# Side-chain changes in a minibinder against a krait phospholipase A2

An aspartate beside a glycine-rich loop, the familiar calcium-binding residue of secreted phospholipases, is the landmark of this site on acidic phospholipase A2 KBf-grIB from Bungarus fasciatus. The surrounding surface mixes exposed hydrophobic side chains with further acidic ones, and an 86-residue minibinder meets it mainly through its second and third helices. All structures and binding effects described here are computational predictions, and none comes from experiment.

Target sequence: DLLQFNEMIECTIPGSFPLLDYMDYGCYCGTGGRGTPVDALDRCCKEHDDCYAQIKENPKCSSLLNVPYVKQYSYTCSEGNLTCSADNDECAAFICNCDRTAALCFAEVPYKRRNFRIDYKSRCQ

Starting binder: ELLELLEFLIRTAEDYRARNGSDKNIEEGIENLYILYSKVKRGAYVSPKRVEIVANFILAYLERKGDYETYERIKRRYEEYLRRRQ

A model of the two together, with the target as the first chain:
Amino acid sequence: DLLQFNEMIECTIPGSFPLLDYMDYGCYCGTGGRGTPVDALDRCCKEHDDCYAQIKENPKCSSLLNVPYVKQYSYTCSEGNLTCSADNDECAAFICNCDRTAALCFAEVPYKRRNFRIDYKSRCQ
Amino acid sequence: ELLELLEFLIRTAEDYRARNGSDKNIEEGIENLYILYSKVKRGAYVSPKRVEIVANFILAYLERKGDYETYERIKRRYEEYLRRRQ
Repeated sequence: DLLQFNEMIECTIPGSFPLLDYMDYGCYCGTGGRGTPVDALDRCCKEHDDCYAQIKENPKCSSLLNVPYVKQYSYTCSEGNLTCSADNDECAAFICNCDRTAALCFAEVPYKRRNFRIDYKSRCQ
Repeated sequence: ELLELLEFLIRTAEDYRARNGSDKNIEEGIENLYILYSKVKRGAYVSPKRVEIVANFILAYLERKGDYETYERIKRRYEEYLRRRQ
């Protein structure tokens, strides 16, 4: 769920505030999801958005529109080792891997303050 | 509308914090709500996706804390908001 995703990011990027730092960045990070990603971090977010979109296509997941926000999964994060549990059902495993991929992606790319809280309507065509 | 939803969420989250204490997650949620509230007040664009994320983050937080009464109040009000937007 979204709280778990937030905690994954905190684990891969200690000291971060993910709901503040990564939920209003570029064209895809907590924003409307349109236009060309503005940088590498925004591409991480677009890939995460696309990953969540695939959940809607999975018949094992698709009882609710907001499943990736609410479905809890099992994961561990210890000393930078972020792992989705083998005990997850297929839907939970898929969501967990979407979130894990994004959390690792965020940790490997530059954060550019100029792309934080951009004017979505003018910049994300 | 969205301003009324944000006022409700802020009041409800702050009431929860006053009763149960603070932690990093509730503070992060409340700060996000105030950022969105400020944007709406000055007429700035607020993505529907951003509203959905913050609302569901707070709901996930309350579910983990076991405050199902507060969870249901927020869920019902958010769903009402969505129905009005069609």

Each mutant is made from, and compared with, the best design so far, called the baseline. All changes are in the binder.

## Arg50Gln

Arg50Gln gives a slight predicted gain. The arginine, in helix 3, lies against target Met23 and forms a salt bridge with target Asp24. Glutamine reaches the same aspartate through a hydrogen bond, which suggests that a shorter, neutral donor is sufficient here. This mutant becomes the baseline.

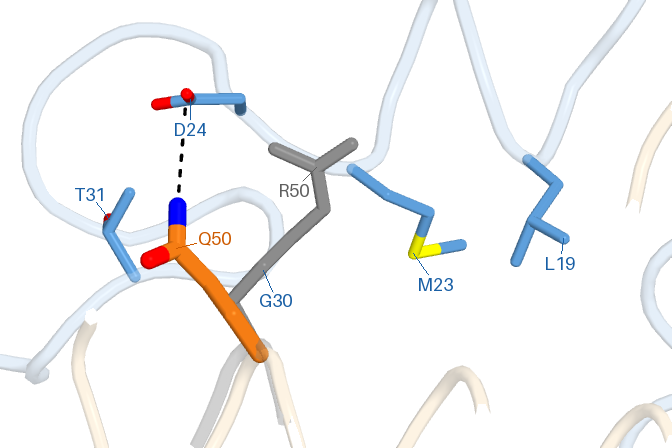
Arg50Gln near target Met23 and Asp24, with the old side chain in gray, the new one in orange and target residues in blue. Throughout, dashed lines are the polar contacts of just the one model drawn; a bond that most other predictions lack is treated as absent in the text.

## Glu28Phe/Lys49Asp/Gln50Asn

Predicted affinity decreases sharply with Glu28Phe/Lys49Asp/Gln50Asn. In the baseline, Glu28 of helix 2 hydrogen-bonds to target Asn6 and the Leu19 backbone, Lys49 of helix 3 pairs with target Asp49, and Gln50 bonds to target Asp24. The mutant cannot be placed reliably, so its contacts are unknown. Repulsion between the new aspartate and target Asp49 is plausible, but no single change can be blamed.

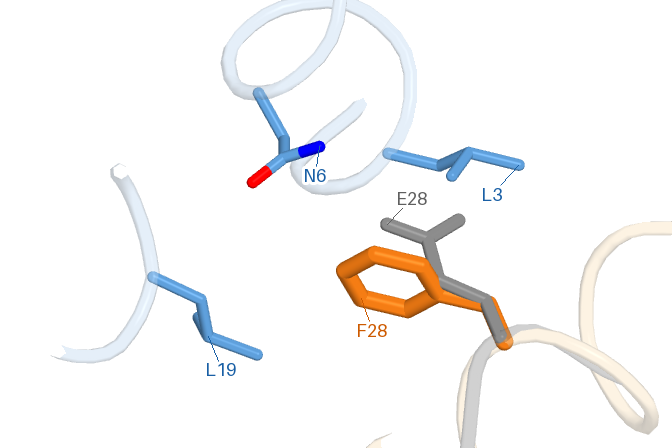
Glu28Phe near target Leu3, Asn6 and Leu19, with the old binder laid onto the new pose.

## Glu52Met

Glu52Met leaves predicted affinity about the same. Both side chains rest against target Tyr69 from helix 3, so this contact apparently needs no charge. Elsewhere, binder Asn56 gains a hydrogen bond to target Asn66, while binder Lys49 loses one to the backbone of target Tyr28. The baseline keeps glutamate.

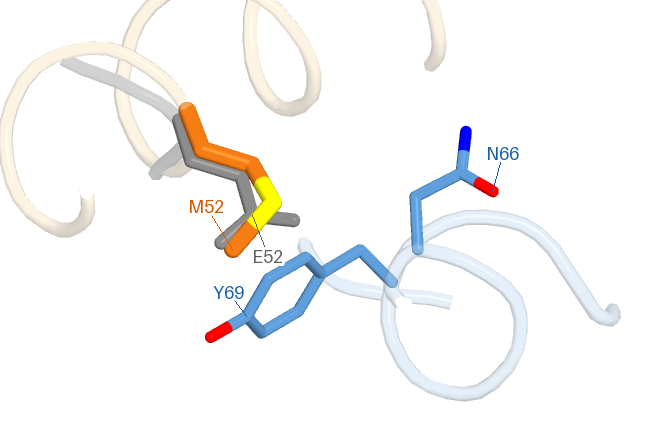
Glu52Met beside target Asn66 and Tyr69.

## Glu28Ser/Lys49Phe/Ile53Val

Glu28Ser/Lys49Phe/Ile53Val is computed to be strongly unfavorable. It shortens Glu28, removes the charge that pairs with target Asp49, and trims an isoleucine in helix 3 that touches target Leu2, Met23 and Gly30. Several parts of the interface may weaken together, but the modelled complex is too uncertain to show how.

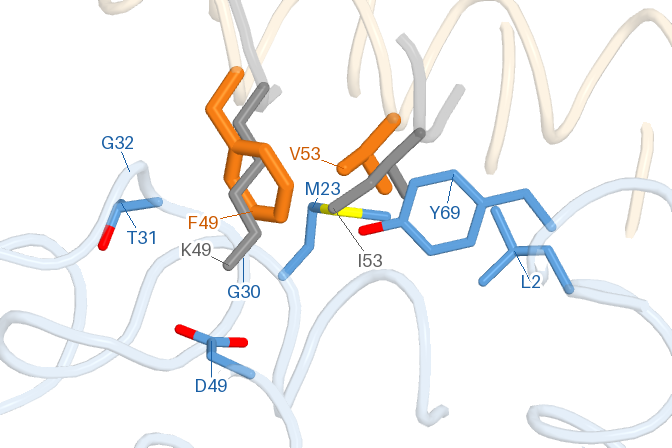
Lys49Phe and Ile53Val with target Leu2, Met23, Gly30, Asp49 and Tyr69.

## Glu28Gln

On its own, Glu28Gln is computed to be roughly neutral. Glutamate sits close to the like charge of target Glu10, whereas glutamine hydrogen-bonds to that residue and retains the contacts with target Phe17 and Leu19. It gives up those with target Asn6 and Leu20, however, and binder Ile53 leaves target Leu2. These effects may cancel, and the change is not kept.

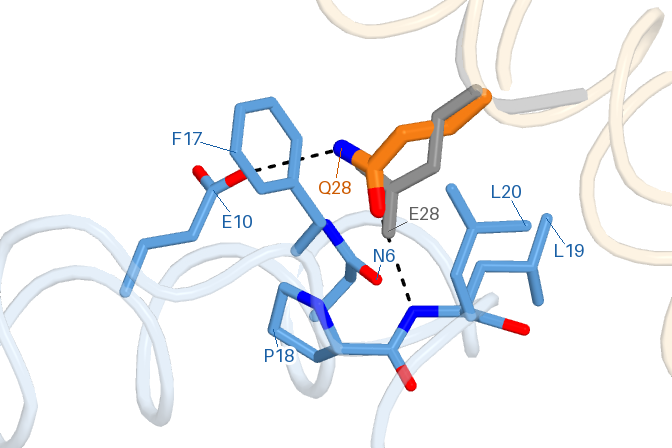
Glu28Gln among target Asn6, Glu10, Phe17, Leu19 and Leu20.

## Lys49Leu

Lys49Leu brings no clear predicted gain or loss. Leucine still lies along target Gly30 and Thr31, but cannot form lysine's salt bridge with target Asp49 or its hydrogen bonds to the target backbone at Tyr28 and Thr31. Those polar contacts may only just repay the cost of taking lysine out of water. The baseline stands.

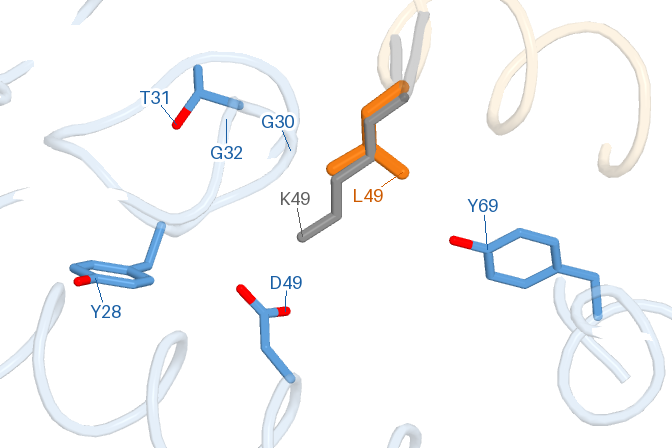
Lys49Leu beside target Tyr28, Gly30, Thr31 and Asp49.

## Lys49Arg

With Lys49Arg, predicted affinity is essentially unchanged. Arginine preserves the salt bridge to target Asp49 and the packing along the loop, though not the backbone hydrogen bonds, and binder Ser47 now bonds to the backbone of target Thr31. The position appears tolerant, and lysine stays.

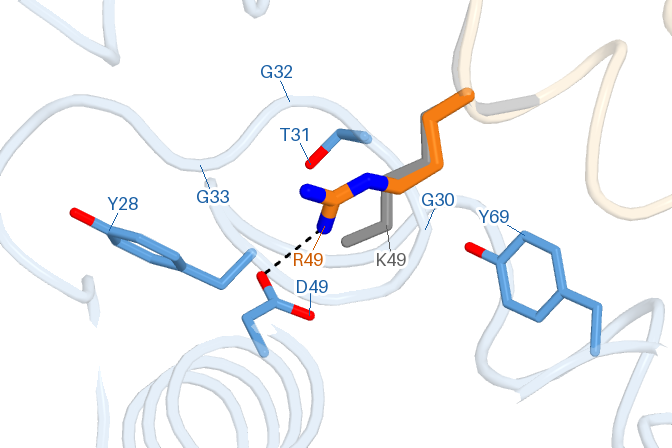
Lys49Arg beside target Gly30, Thr31 and Asp49.

## Ile26Val/Glu28Gln/Arg64Gln

A large predicted loss follows Ile26Val/Glu28Gln/Arg64Gln, and no dependable binding geometry emerges. Since Glu28Gln alone is neutral, suspicion falls on the other changes or on the combination. Binder Arg64 touches target Leu3 and forms a salt bridge with target Glu7, which glutamine cannot reproduce. Binder Ile26 has no persistent target contact but might support the fold. Their effects cannot be separated.

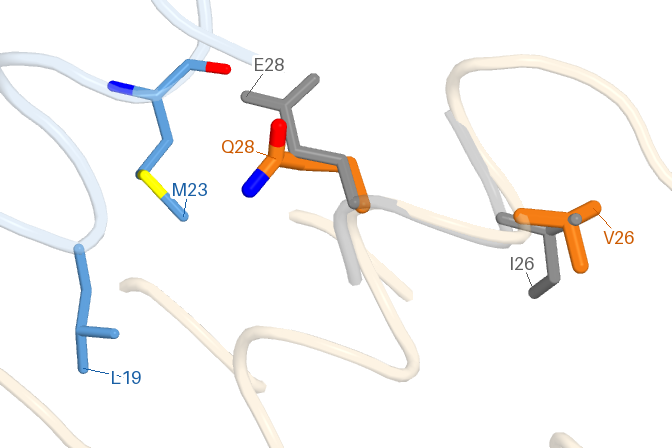
Glu28Gln and Ile26Val with target Leu19 and Met23, the old binder superposed on the new pose.

## Asn56His

Predicted affinity increases with Asn56His. Asparagine, in helix 3, contacts only target Tyr69. Histidine keeps that contact and also reaches target Asn66, touching it and forming a hydrogen bond. The imidazole ring offers both a flat surface and polar nitrogens, which probably suits neighbouring aromatic and amide groups. His56 joins Gln50 in the baseline.

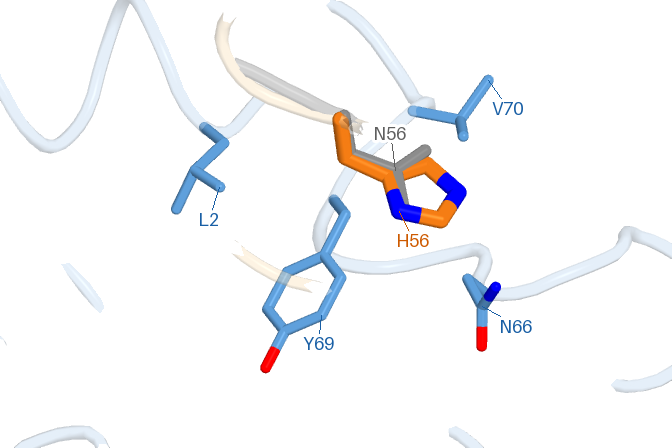
Asn56His with target Asn66, Tyr69 and Val70.

## Glu28Gln revisited

On the updated baseline, Glu28Gln again makes little predicted difference. Glutamine trades the contacts with target Asn6 and Leu20 for a hydrogen bond to target Glu10, as before. Relieving the like-charge approach seems insufficient by itself, and glutamate is retained.

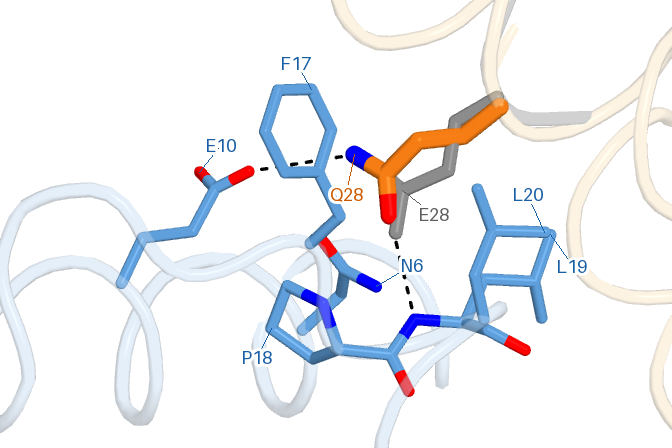
Glu28Gln with target Asn6, Glu10, Phe17 and Leu19.

## Glu31Val

Glu31Val produces a large predicted loss. Either residue touches target Leu20 from helix 2, so the direct contact does not explain the result. Other contacts shift in both directions: binder Glu28 leaves target Leu20 and binder Ile35 leaves target Arg117, for example, while binder Gln50 gains target Met23. Valine's branched side chain is less suited to a helix, which may contribute.

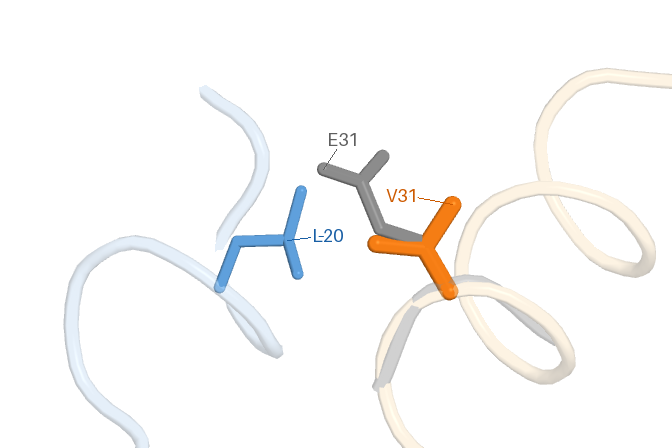
Glu31Val next to target Leu20.

## Ile53Trp

Ile53Trp is computed to be unfavorable. Isoleucine fits among target Leu2, Met23, Gly30 and Tyr69, while tryptophan gives up the glycine and extends to target Phe5 and Leu19. Meanwhile, binder Glu28, Asn32 and Ile35 lose packing against target Leu20, Leu19 and Arg117, respectively. The bulky ring may fill this hydrophobic region at the expense of seating helix 2.

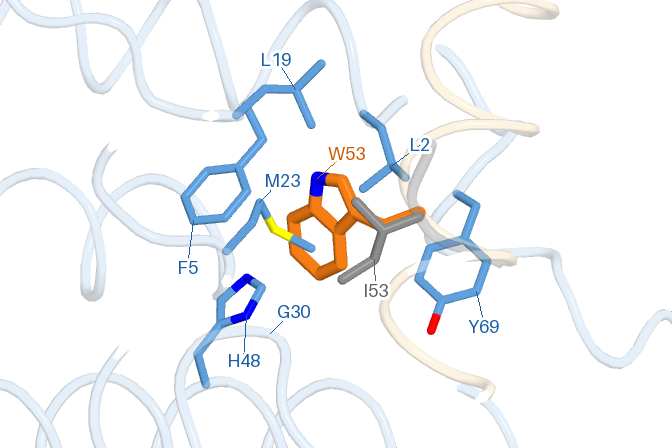
Ile53Trp among target Leu2, Phe5, Leu19, Met23 and Tyr69.

## Glu28Ala

With Glu28Ala, predicted affinity decreases. Glutamate spans target Phe17, Leu19 and Leu20 and hydrogen-bonds to the Leu19 backbone, whereas alanine only grazes Leu19. Binder Lys24 and Asn32 also lose hydrogen bonds to the target backbone. Because glutamine is tolerated, the loss probably reflects missing length and hydrogen bonding more than missing charge.

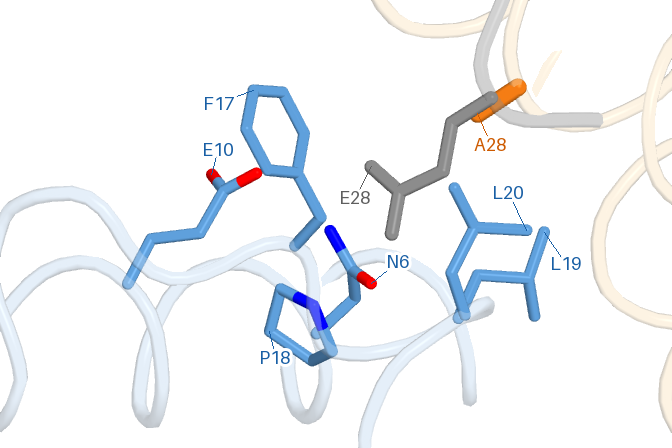
Glu28Ala near target Asn6, Phe17, Leu19 and Leu20.

## Lys24His

Lys24His results in a predicted loss. From helix 2, lysine forms a salt bridge with target Glu10, lies against target Phe17 and bonds to the backbone of target Ser16. Histidine manages only a hydrogen bond to the glutamate. A long, flexible cation seems better able to serve these partners together than a short, mostly neutral ring.

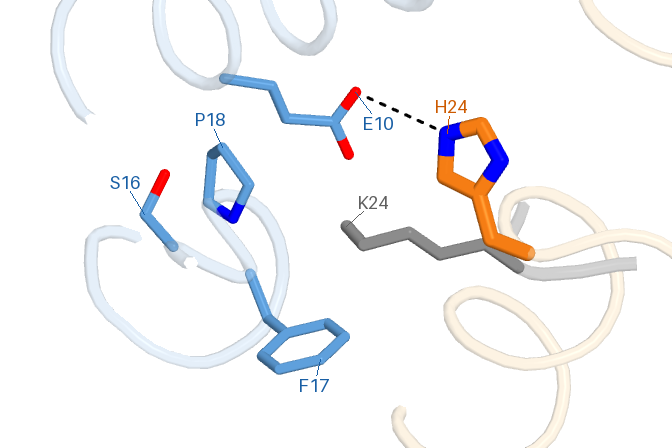
Lys24His beside target Glu10, Ser16 and Phe17.

## Glu63Gly

The computed effect of Glu63Gly is unfavorable. Glutamate lies near the like charge of target Asp1, and glycine makes no lasting target contact. Any electrostatic relief may be outweighed by glycine loosening helix 3. Contacts do rearrange elsewhere, with binder Ile53 leaving target Gly30 and binder His56 shifting its packing from target Asn66 to Val70.

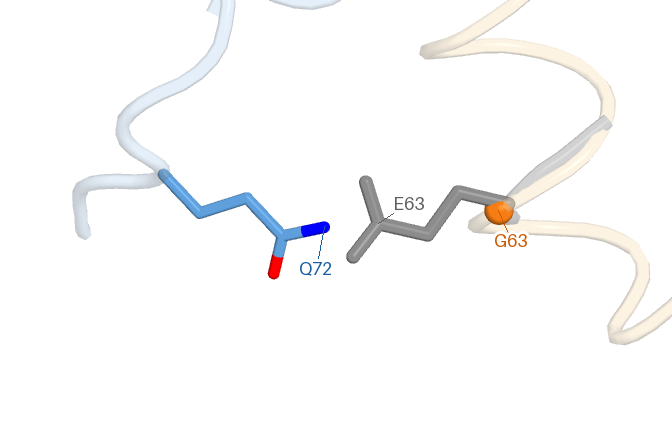
Glu63Gly with target Gln72.

## Leu3Ala/Glu28Gln/Asn32Met

Leu3Ala/Glu28Gln/Asn32Met yields a slight predicted gain. Binder position 3, in helix 1, has no consistent target contact before or after. Gln28 removes the like charge near target Glu10 while holding target Phe17, Leu19 and Leu20. Met32 gives up asparagine's hydrogen bond to the backbone of target Leu19 but still touches that leucine, now with a nonpolar side chain.

Glu28Gln alone is neutral, so the gain presumably involves the other changes or their combination, though none is isolated. All three enter the baseline.

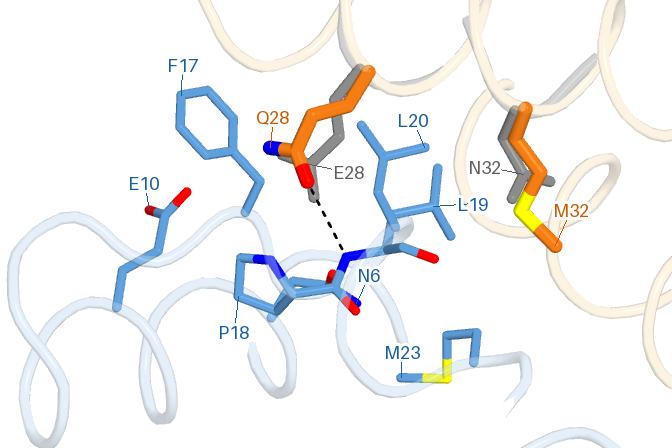
Glu28Gln and Asn32Met with target Glu10, Phe17, Leu19, Leu20 and Met23.

## Lys49Arg revisited

Predicted affinity holds about level when Lys49Arg is made on this baseline. Here lysine touches target Gly30 and pairs with target Asp49. Arginine adds packing against target Thr31 and hydrogen bonds to the target backbone at Tyr28 and Thr31. The added contacts bring no evident advantage, and lysine remains.

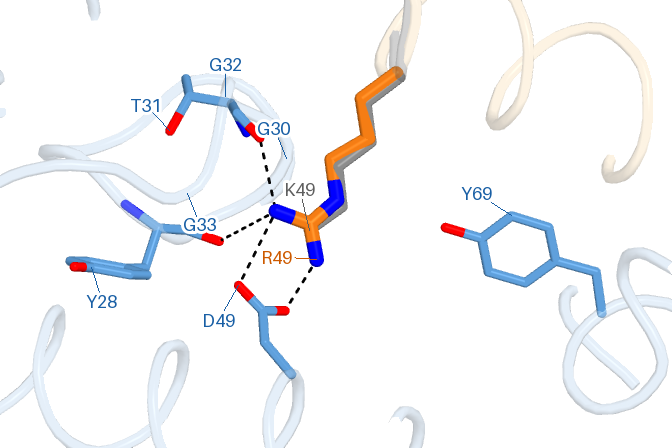
Lys49Arg near target Tyr28, Gly30, Thr31 and Asp49.

## The resulting design

The best design is Leu3Ala/Glu28Gln/Asn32Met/Arg50Gln/Asn56His. It shows a large predicted gain over the start, and its interface is modelled with confidence.

Final binder: ELAELLEFLIRTAEDYRARNGSDKNIEQGIEMLYILYSKVKRGAYVSPKQVEIVAHFILAYLERKGDYETYERIKRRYEEYLRRRQ

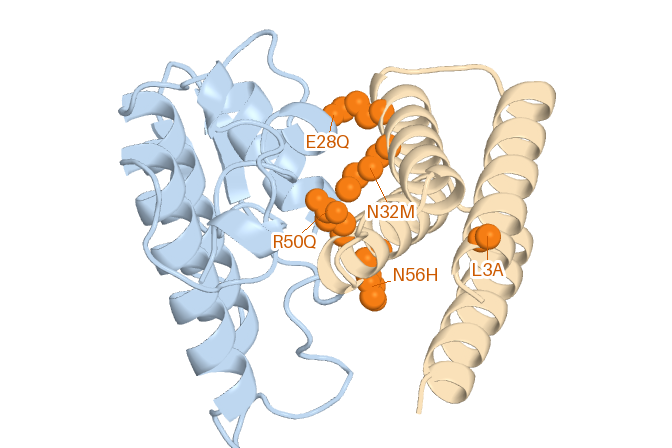
The final complex, with the target in pale blue, the binder in pale orange and side chains that differ from the start as orange spheres.

## What the predictions favor

Along helix 2, the predictions favor long side chains facing the target's Phe17, Leu19 and Leu20 patch. These are lysine at 24, which also reaches target Glu10, glutamine or glutamate at 28, and glutamate over valine at 31. Methionine at 32 fits this surface, although it is supported only in combination.

Along helix 3, they favor glutamine at 50 for target Asp24, a medium-sized hydrophobic residue at 53 against target Leu2 and Met23, and histidine at 56 beside target Tyr69. Binder Phe57 and Arg64 also contact the target, but neither is tested alone. Position 49 accepts lysine, arginine or leucine despite facing target Asp49, and position 52 accepts glutamate or methionine.

The predictions argue against shortening binder residues 24 or 28, placing tryptophan at 53, and introducing the weaker helix formers valine at 31 or glycine at 63. Added contacts or the removal of a like charge do not by themselves ensure a predicted gain.